# Mutations of a helical minibinder against a HepT-like domain-containing protein

A phenylalanine on a loop of the target, a HepT-like domain-containing protein, marks one end of the binding site. From there the site runs across helices that mix nonpolar side chains with asparagines and charged residues.

Target sequence: MDKLHKQIRAEEENVEIALGNLKQTIEREEKTVIELAAIGTFLHNIYNGVENILKQIIVANGGELPMSGTWHKDLLNLSVSMGIISEELSDELYRYLTFRHFFVHAYGFMIEETQLEDLVNDIPEIWSQFLSETENYLKE

Starting minibinder, 71 residues: SEELRRRKAMIFHVIKILLFLFARRRQVEGMTFEEVRAMVKEYIAELNEEYPELAADISDEEIDDLIAIFQ

Backbone model:
């Protein structure tokens, strides 16, 4: 039981809460603009948790966090180059980074269901893959 | 413009309220529904003061619905 594992477990719990909130929202019969905004918020929270986990792993394994204006994309690229996640998973996560940029830069006011559908459908498997790949990395 | 402003104000509040509740999720777990509602109403008042161009009256039913979505 070490500091890194505790920090990662805490962020994993945050992501799992956001996934639960997302599931409750998508199970509603009718999705008004309120539900769509909530879905966007929970996707944003999930991606933030993924980034926080990657940052903790990078720093603990001797990497230096990117500080440029493109640091979100650079973080994914560094995670691949260090072997923390696969290129395939990084490509999937990039879809969520793209949505995050849209969401936080005032375009959140124009959220539509079609933008969210694939992201929502895919995120449980992407999260499972993320857990698997990061756990495999940390075994070494 | 007035209709669009009202829609933007609602979306703004929904996002802010859900982010607020998520940040305080441990505290909220120990609170009654009525305590959470009161905390959200206080936060809405703060938002309306800080962002007057996006000020909105969020109904009790809408607040309850947002709390239920969060849980």
């Amino acid at each position: 039981m070490d500091k890194l594992h505790k920090q990662i477990r805490a962020e994993e719990e945050n992501v799992e809460i956001a996934l639960g909130n997302l599931k409750q929202t998508i199970e509603r019969e009718e999705k008004t603009v309120i539900e769509l905004a909530a879905i966007g918020t929970f996707l944003h929270n999930i991606y933030n948790g993924v980034e926080n986990i990657l940052k903790q792993i990078i720093v603990a394994n001797g990497g230096e966090l990117p500080m440029s204006g493109t640091w979100h994309k650079d973080l994914l690229n560094l995670s691949v180059s260090m072997g923390i996640i696969s290129e395939e998973l990084s490509d999937e996560l990039y879809r969520y980074l793209t949505f995050r940029h849209f969401f936080v830069h005032a375009y959140g006011f124009m959220i539509e269901e079609t933008q969210l559908e694939d992201l929502v459908n895919d995120i449980p498997e992407i999260w499972s893959q993320f857990l698997s790949e990061t756990e495999n990395y940390l075994k070494e | 413009s007035e209709e669009l402003r009202r829609r933007k104000a609602m979306i703004f509040h929904v996002i802010k309220i859900l982010l607020f509740l998520f940040a305080r999720r441990r505290q909220v777990e120990g609170m009654t529904f009525e305590e959470v509602r009161a905390m959200v109403k206080e936060y809405i008042a703060e938002l309306n003061e800080e962002y007057p161009e996006l000020a909105a009256d969020i109904s009790d039913e809408e607040i309850d619905d947002l709390i239920a979505i969060f849980q």

Binder helix 1 supplies most of the starting interface. Its K8 and I11 meet the loop phenylalanine, target F109, while V14, I15, L18 and L19 cover target I34, A37, A38, T41, F42 and F103. Binder F22 and R25 reach target N14 and I17, and helix 3 brings D65 and I69 against target R28.

All structures and outcomes here are computed, with no measured affinity behind them. Each design is made from, and compared with, the best one so far, called the reference.

## Design 1: F12->I and R25->K

Together, F12->I and R25->K are predicted to diminish binding. In the reference, binder F12 only grazes target F109, while R25 hydrogen-bonds to target N14 and lies against I17. Lysine may not reproduce the contacts of arginine's broad guanidinium group, but the variant cannot be placed reliably and neither mutation is tested alone. Both are dropped.

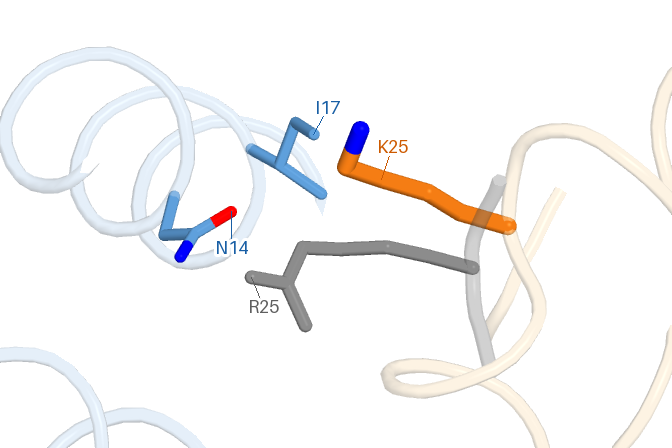
Binder R25->K beside target N14 and I17, with the old side chain in gray, the new one in orange and target residues in blue. Here and below, any dashes link polar atoms that lie close in one sampled model; the text goes by what most predictions agree on, which may be fewer bonds.

## Design 2: F22->Q and I69->D

With F22->Q and I69->D, computed binding goes down sharply. Binder F22 originally covers target N14, I17, A18 and N45, and binder I69 rests on target R28 and F42. Both replacements are polar and probably sacrifice nonpolar packing, although no dependable model shows their contacts. The reference stands.

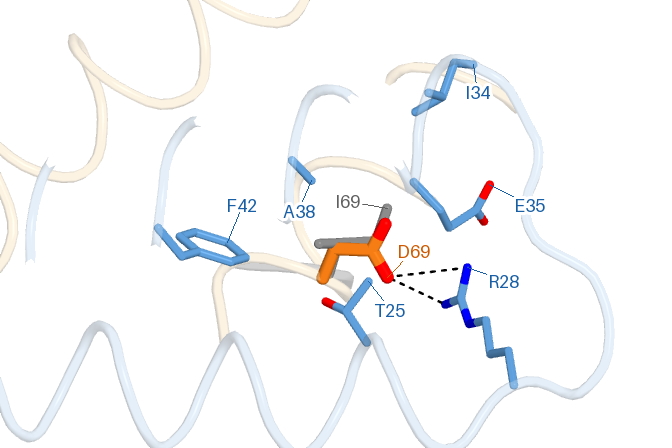
Binder I69->D with target R28, E35, A38 and F42.

## Design 3: L18->W

L18->W is predicted to destabilize the complex greatly. Binder L18 sits in the middle of the interface, against target A38 and F42. The tryptophan variant has no trustworthy bound arrangement, plausibly because an indole ring is too large for that space. Leucine stays.

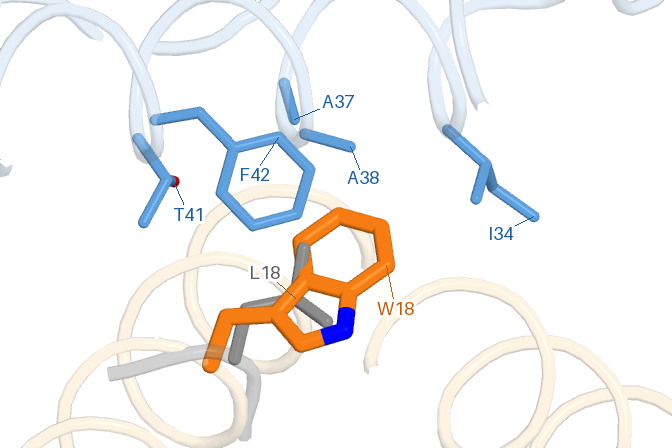
Binder L18->W with target A38, T41 and F42.

## Design 4: I11->V

I11->V leaves computed binding about level. Isoleucine touches target V33 and F109, whereas valine keeps F109 and trades V33 for A37 and G108. Binder L4 also reaches target F109, and binder R7 hydrogen-bonds to the backbone of target I111. These gains may offset the lost methyl group, but the mutation is not carried forward.

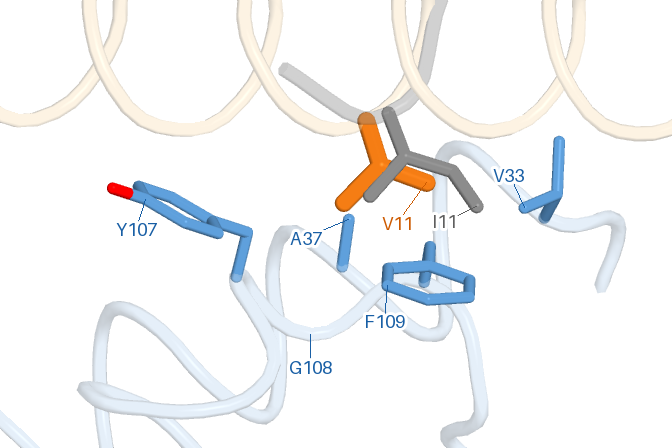
Binder I11->V with target V33, A37, G108 and F109.

## Design 5: I11->L

Computed binding goes down with I11->L. It is unclear whether the contacts with target V33 and F109 survive, since the variant's placement is uncertain. Given that valine is tolerated, the position seems to prefer a side chain branched at the beta carbon. Isoleucine is retained.

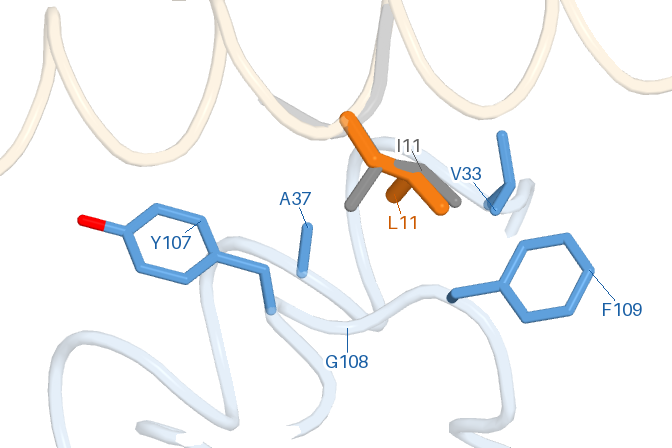
Binder I11->L with target V33, A37, Y107 and F109.

## Design 6: I69->S and F70->V

The pair I69->S and F70->V is predicted to diminish binding severely and is discarded. In the reference, binder I69 presses against target R28 and F42, while F70 merely brushes target N21, Q24 and F42. No reliable complex emerges for the variant. As in design 2, a polar residue at position 69 is a likely cause, though not an isolated one.

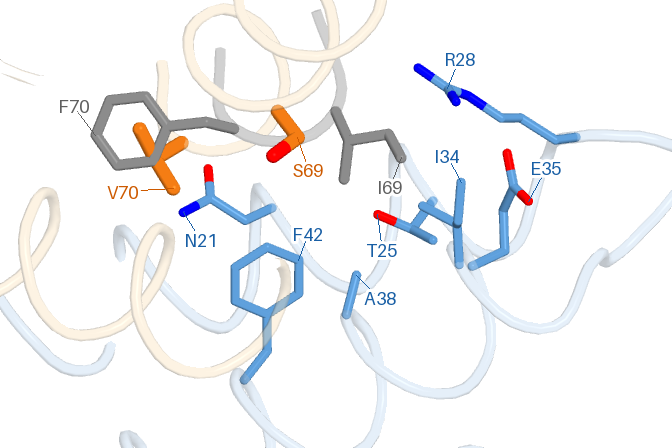
Binder I69->S and F70->V with target N21, R28, A38 and F42.

## Design 7: I11->V and L18->K

Combining I11->V with L18->K is predicted to destabilize the complex strongly. The new contacts cannot be assigned, but I11->V alone is neutral, which points to the lysine. It would put a charge where leucine meets the nonpolar target residues A38 and F42, probably at a high desolvation cost. The reference is unchanged.

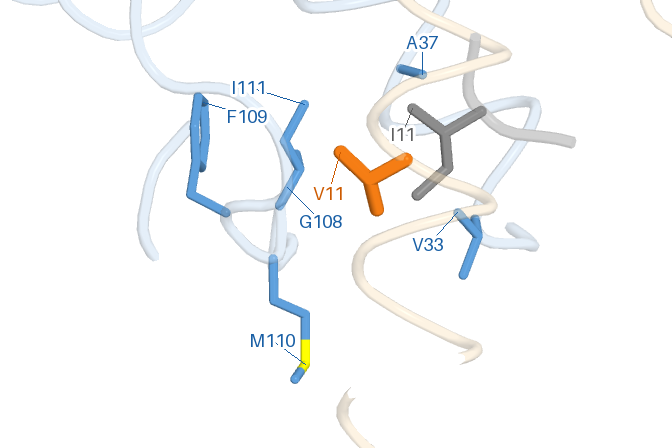
Binder I11->V with target V33, A37, F109 and I111.

## Design 8: L19->Q

L19->Q is predicted to boost binding. Like leucine, glutamine lies against target T41, and its amide adds a hydrogen bond to target N45, which likely suits this polar patch better. Elsewhere, binder R7 bonds to the backbone of target I111 and binder E62 meets target I34, while binder F22 loses target N14. This design becomes the reference.

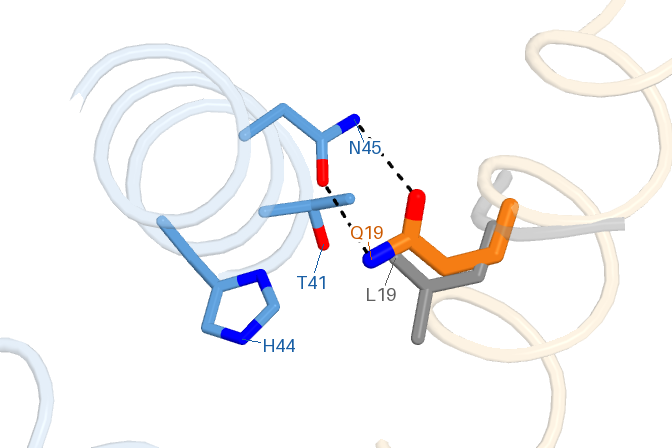
Binder L19->Q with target T41, H44 and N45.

## Design 9: M10->I

After M10->I, computed binding goes down. Methionine makes only glancing contact with target V33, and isoleucine has no persistent partner. Binder Q19 gains a hydrogen bond to target H44 and binder F22 regains target N14, so the contacts do not readily explain the decline. Methionine is kept.

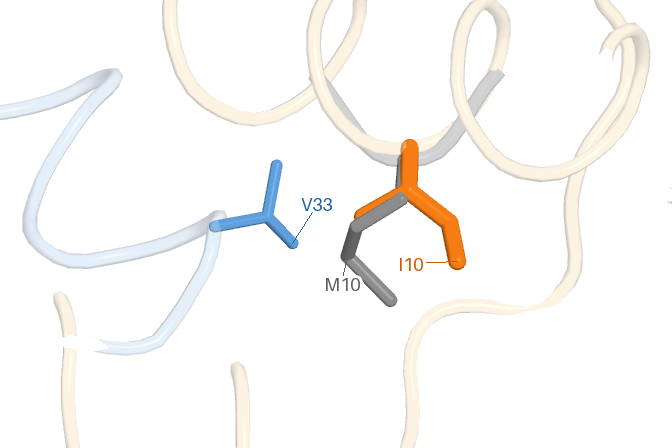
Binder M10->I with target V33.

## Design 10: D65->R

The charge reversal D65->R is predicted to stabilize the complex. In the reference, this helix 3 aspartate makes a backbone hydrogen bond with target R28. Arginine preserves it, forms a salt bridge with target E35, bonds to the backbone of E30 and lies along I34 and E35. These additions apparently outweigh the nearby positive charge of target R28 and the loss of binder F22's contact with target N45. R65 joins the reference.

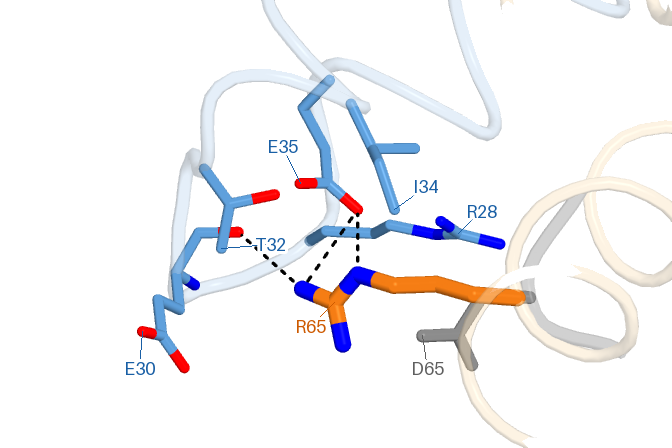
Binder D65->R with target R28, E30, I34 and E35.

## Design 11: K8->E

K8->E makes little difference to predicted binding. Binder K8 has no lasting target contact in the current reference, while glutamate leans on target F109. The sign of the charge seems unimportant here, and the mutation is not adopted.

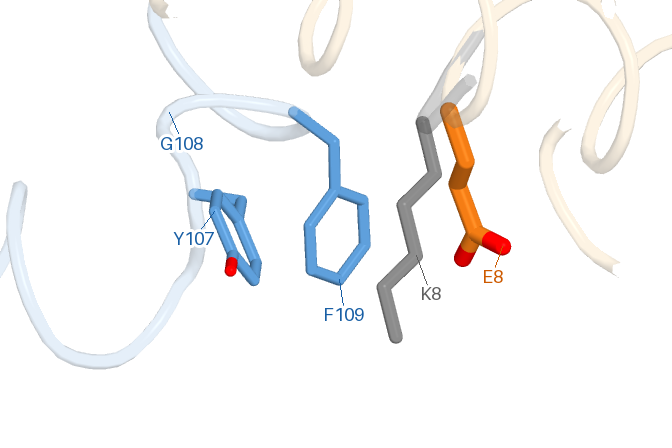
Binder K8->E with target Y107, G108 and F109.

## Design 12: F22->A and V28->I

Computed binding holds roughly steady with F22->A and V28->I. Alanine gives up the ring's packing against target I17 and A18 and only skims N45. Binder position 28 has no consistent target contact with either side chain. The aromatic ring thus appears dispensable, which adds to the suspicion on I69->D in design 2. Neither mutation is kept.

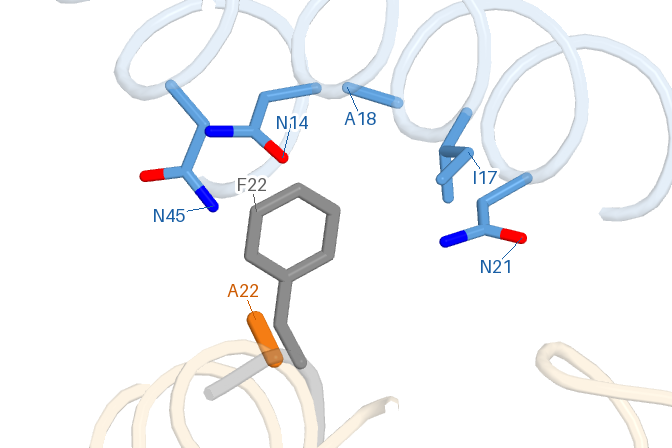
Binder F22->A with target I17, A18 and N45.

## Design 13: L54->F and L66->I

L54->F and L66->I are jointly predicted to boost binding. Binder loop position 54 has no stable target contact before or after, and position 66 touches target I34 in both forms. Binder M10 settles against target V33, while binder F70 loses its packing with target N21 and F42. The contacts offer no clear explanation, though a shift in the binder's internal packing is possible. Both mutations enter the reference.

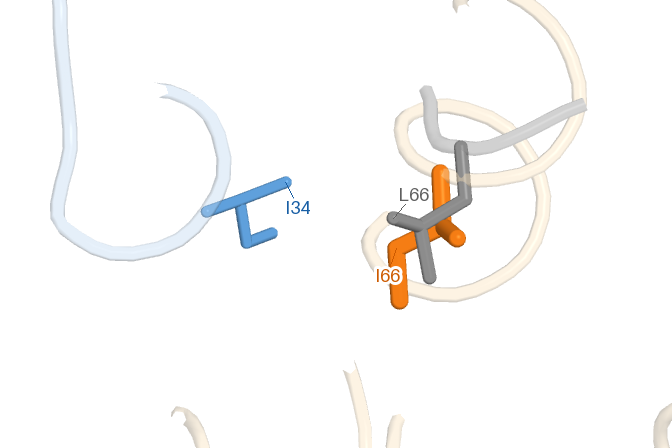
Binder L66->I with target I34.

## Design 14: F70->H

With F70->H, the predicted stability of the complex is essentially unchanged. Either ring makes only marginal contact with target N21, suggesting a peripheral role. Binder I69 gains target A38, while binder R65 loses its backbone hydrogen bond with target R28. Phenylalanine remains.

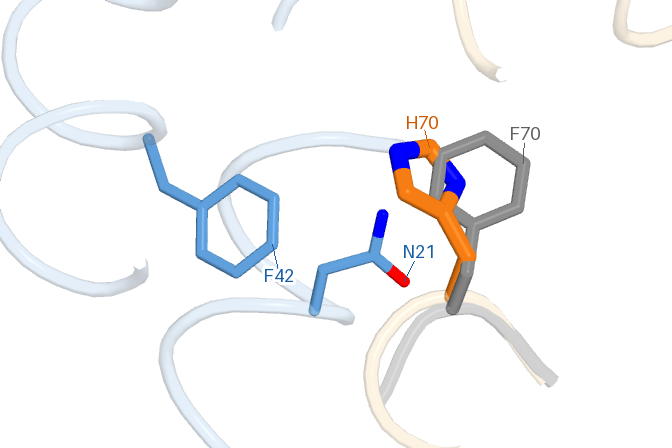
Binder F70->H with target N21 and F42.

## Design 15: I15->V and F22->R

Computed binding goes up when I15->V is paired with F22->R. Valine keeps isoleucine's contact with target F103 but not Y107, and position 22 moves from target N14 and I17 to N45. Binder V14 and I69 both gain target A38, and I69 also meets target E35, although binder R65 loses its backbone bond with target R28. Closer seating around target A38 may explain the gain, which cannot be assigned to either mutation alone. Both are carried forward.

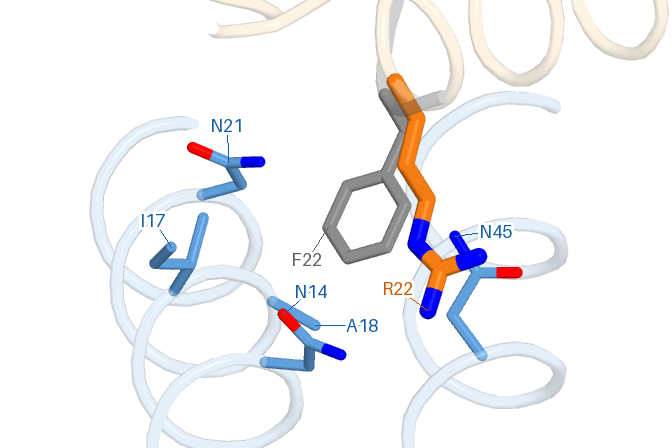
Binder F22->R with target N14, I17 and N45.

## Design 16: M10->L and R25->Y

M10->L with R25->Y is predicted to destabilize the complex. Leucine keeps methionine's contact with target I34 but misses V33, while tyrosine rests on target I17 as arginine does. Binder R65 recovers its backbone bond with target R28, yet binder V14 loses target A38 and binder I69 loses target E35. The long, flexible original side chains may fit better, consistent with designs 1 and 9. Neither mutation is retained.

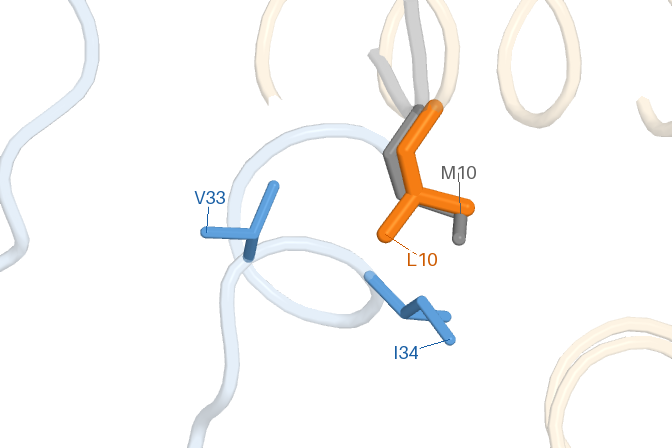
Binder M10->L with target V33 and I34.

## The combination of I15->V, L19->Q, F22->R, L54->F, D65->R and L66->I

Design 15 ranks best overall, with predicted binding far above that of the start and a confidently modelled interface.

Final sequence: SEELRRRKAMIFHVVKILQFLRARRRQVEGMTFEEVRAMVKEYIAELNEEYPEFAADISDEEIDRIIAIFQ

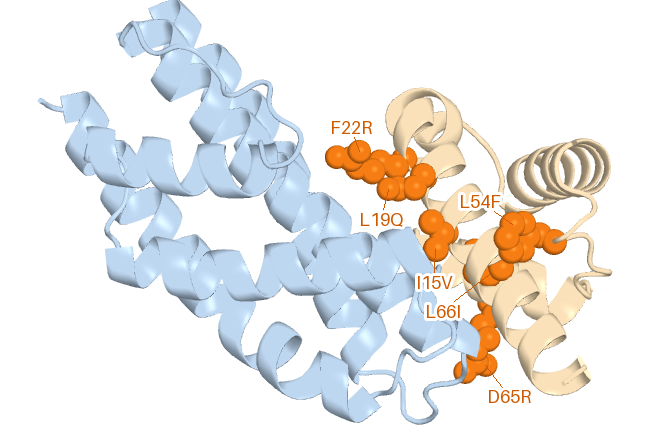
The whole final complex, with the target in pale blue, the binder in pale orange and side chains that differ from the start as orange spheres.

The predictions favor an aliphatic core on binder helices 1 and 3. L18 and I69 share target A38 and F42, V14 and I66 cover target I34, and a beta-branched residue at position 11 fits against target V33 and F109. Around this core they favor glutamine at 19 to hydrogen-bond with target N45, and arginine at 65 to pair with target E35. Methionine at 10 is also preferred, as is arginine at 25, though the latter is only changed alongside other mutations. Positions 8, 22 and 70 appear more permissive.

The changes to avoid, by these predictions, are a bulky or charged side chain at binder position 18, leucine at 11, isoleucine at 10 and, probably, a small polar or acidic residue at 69.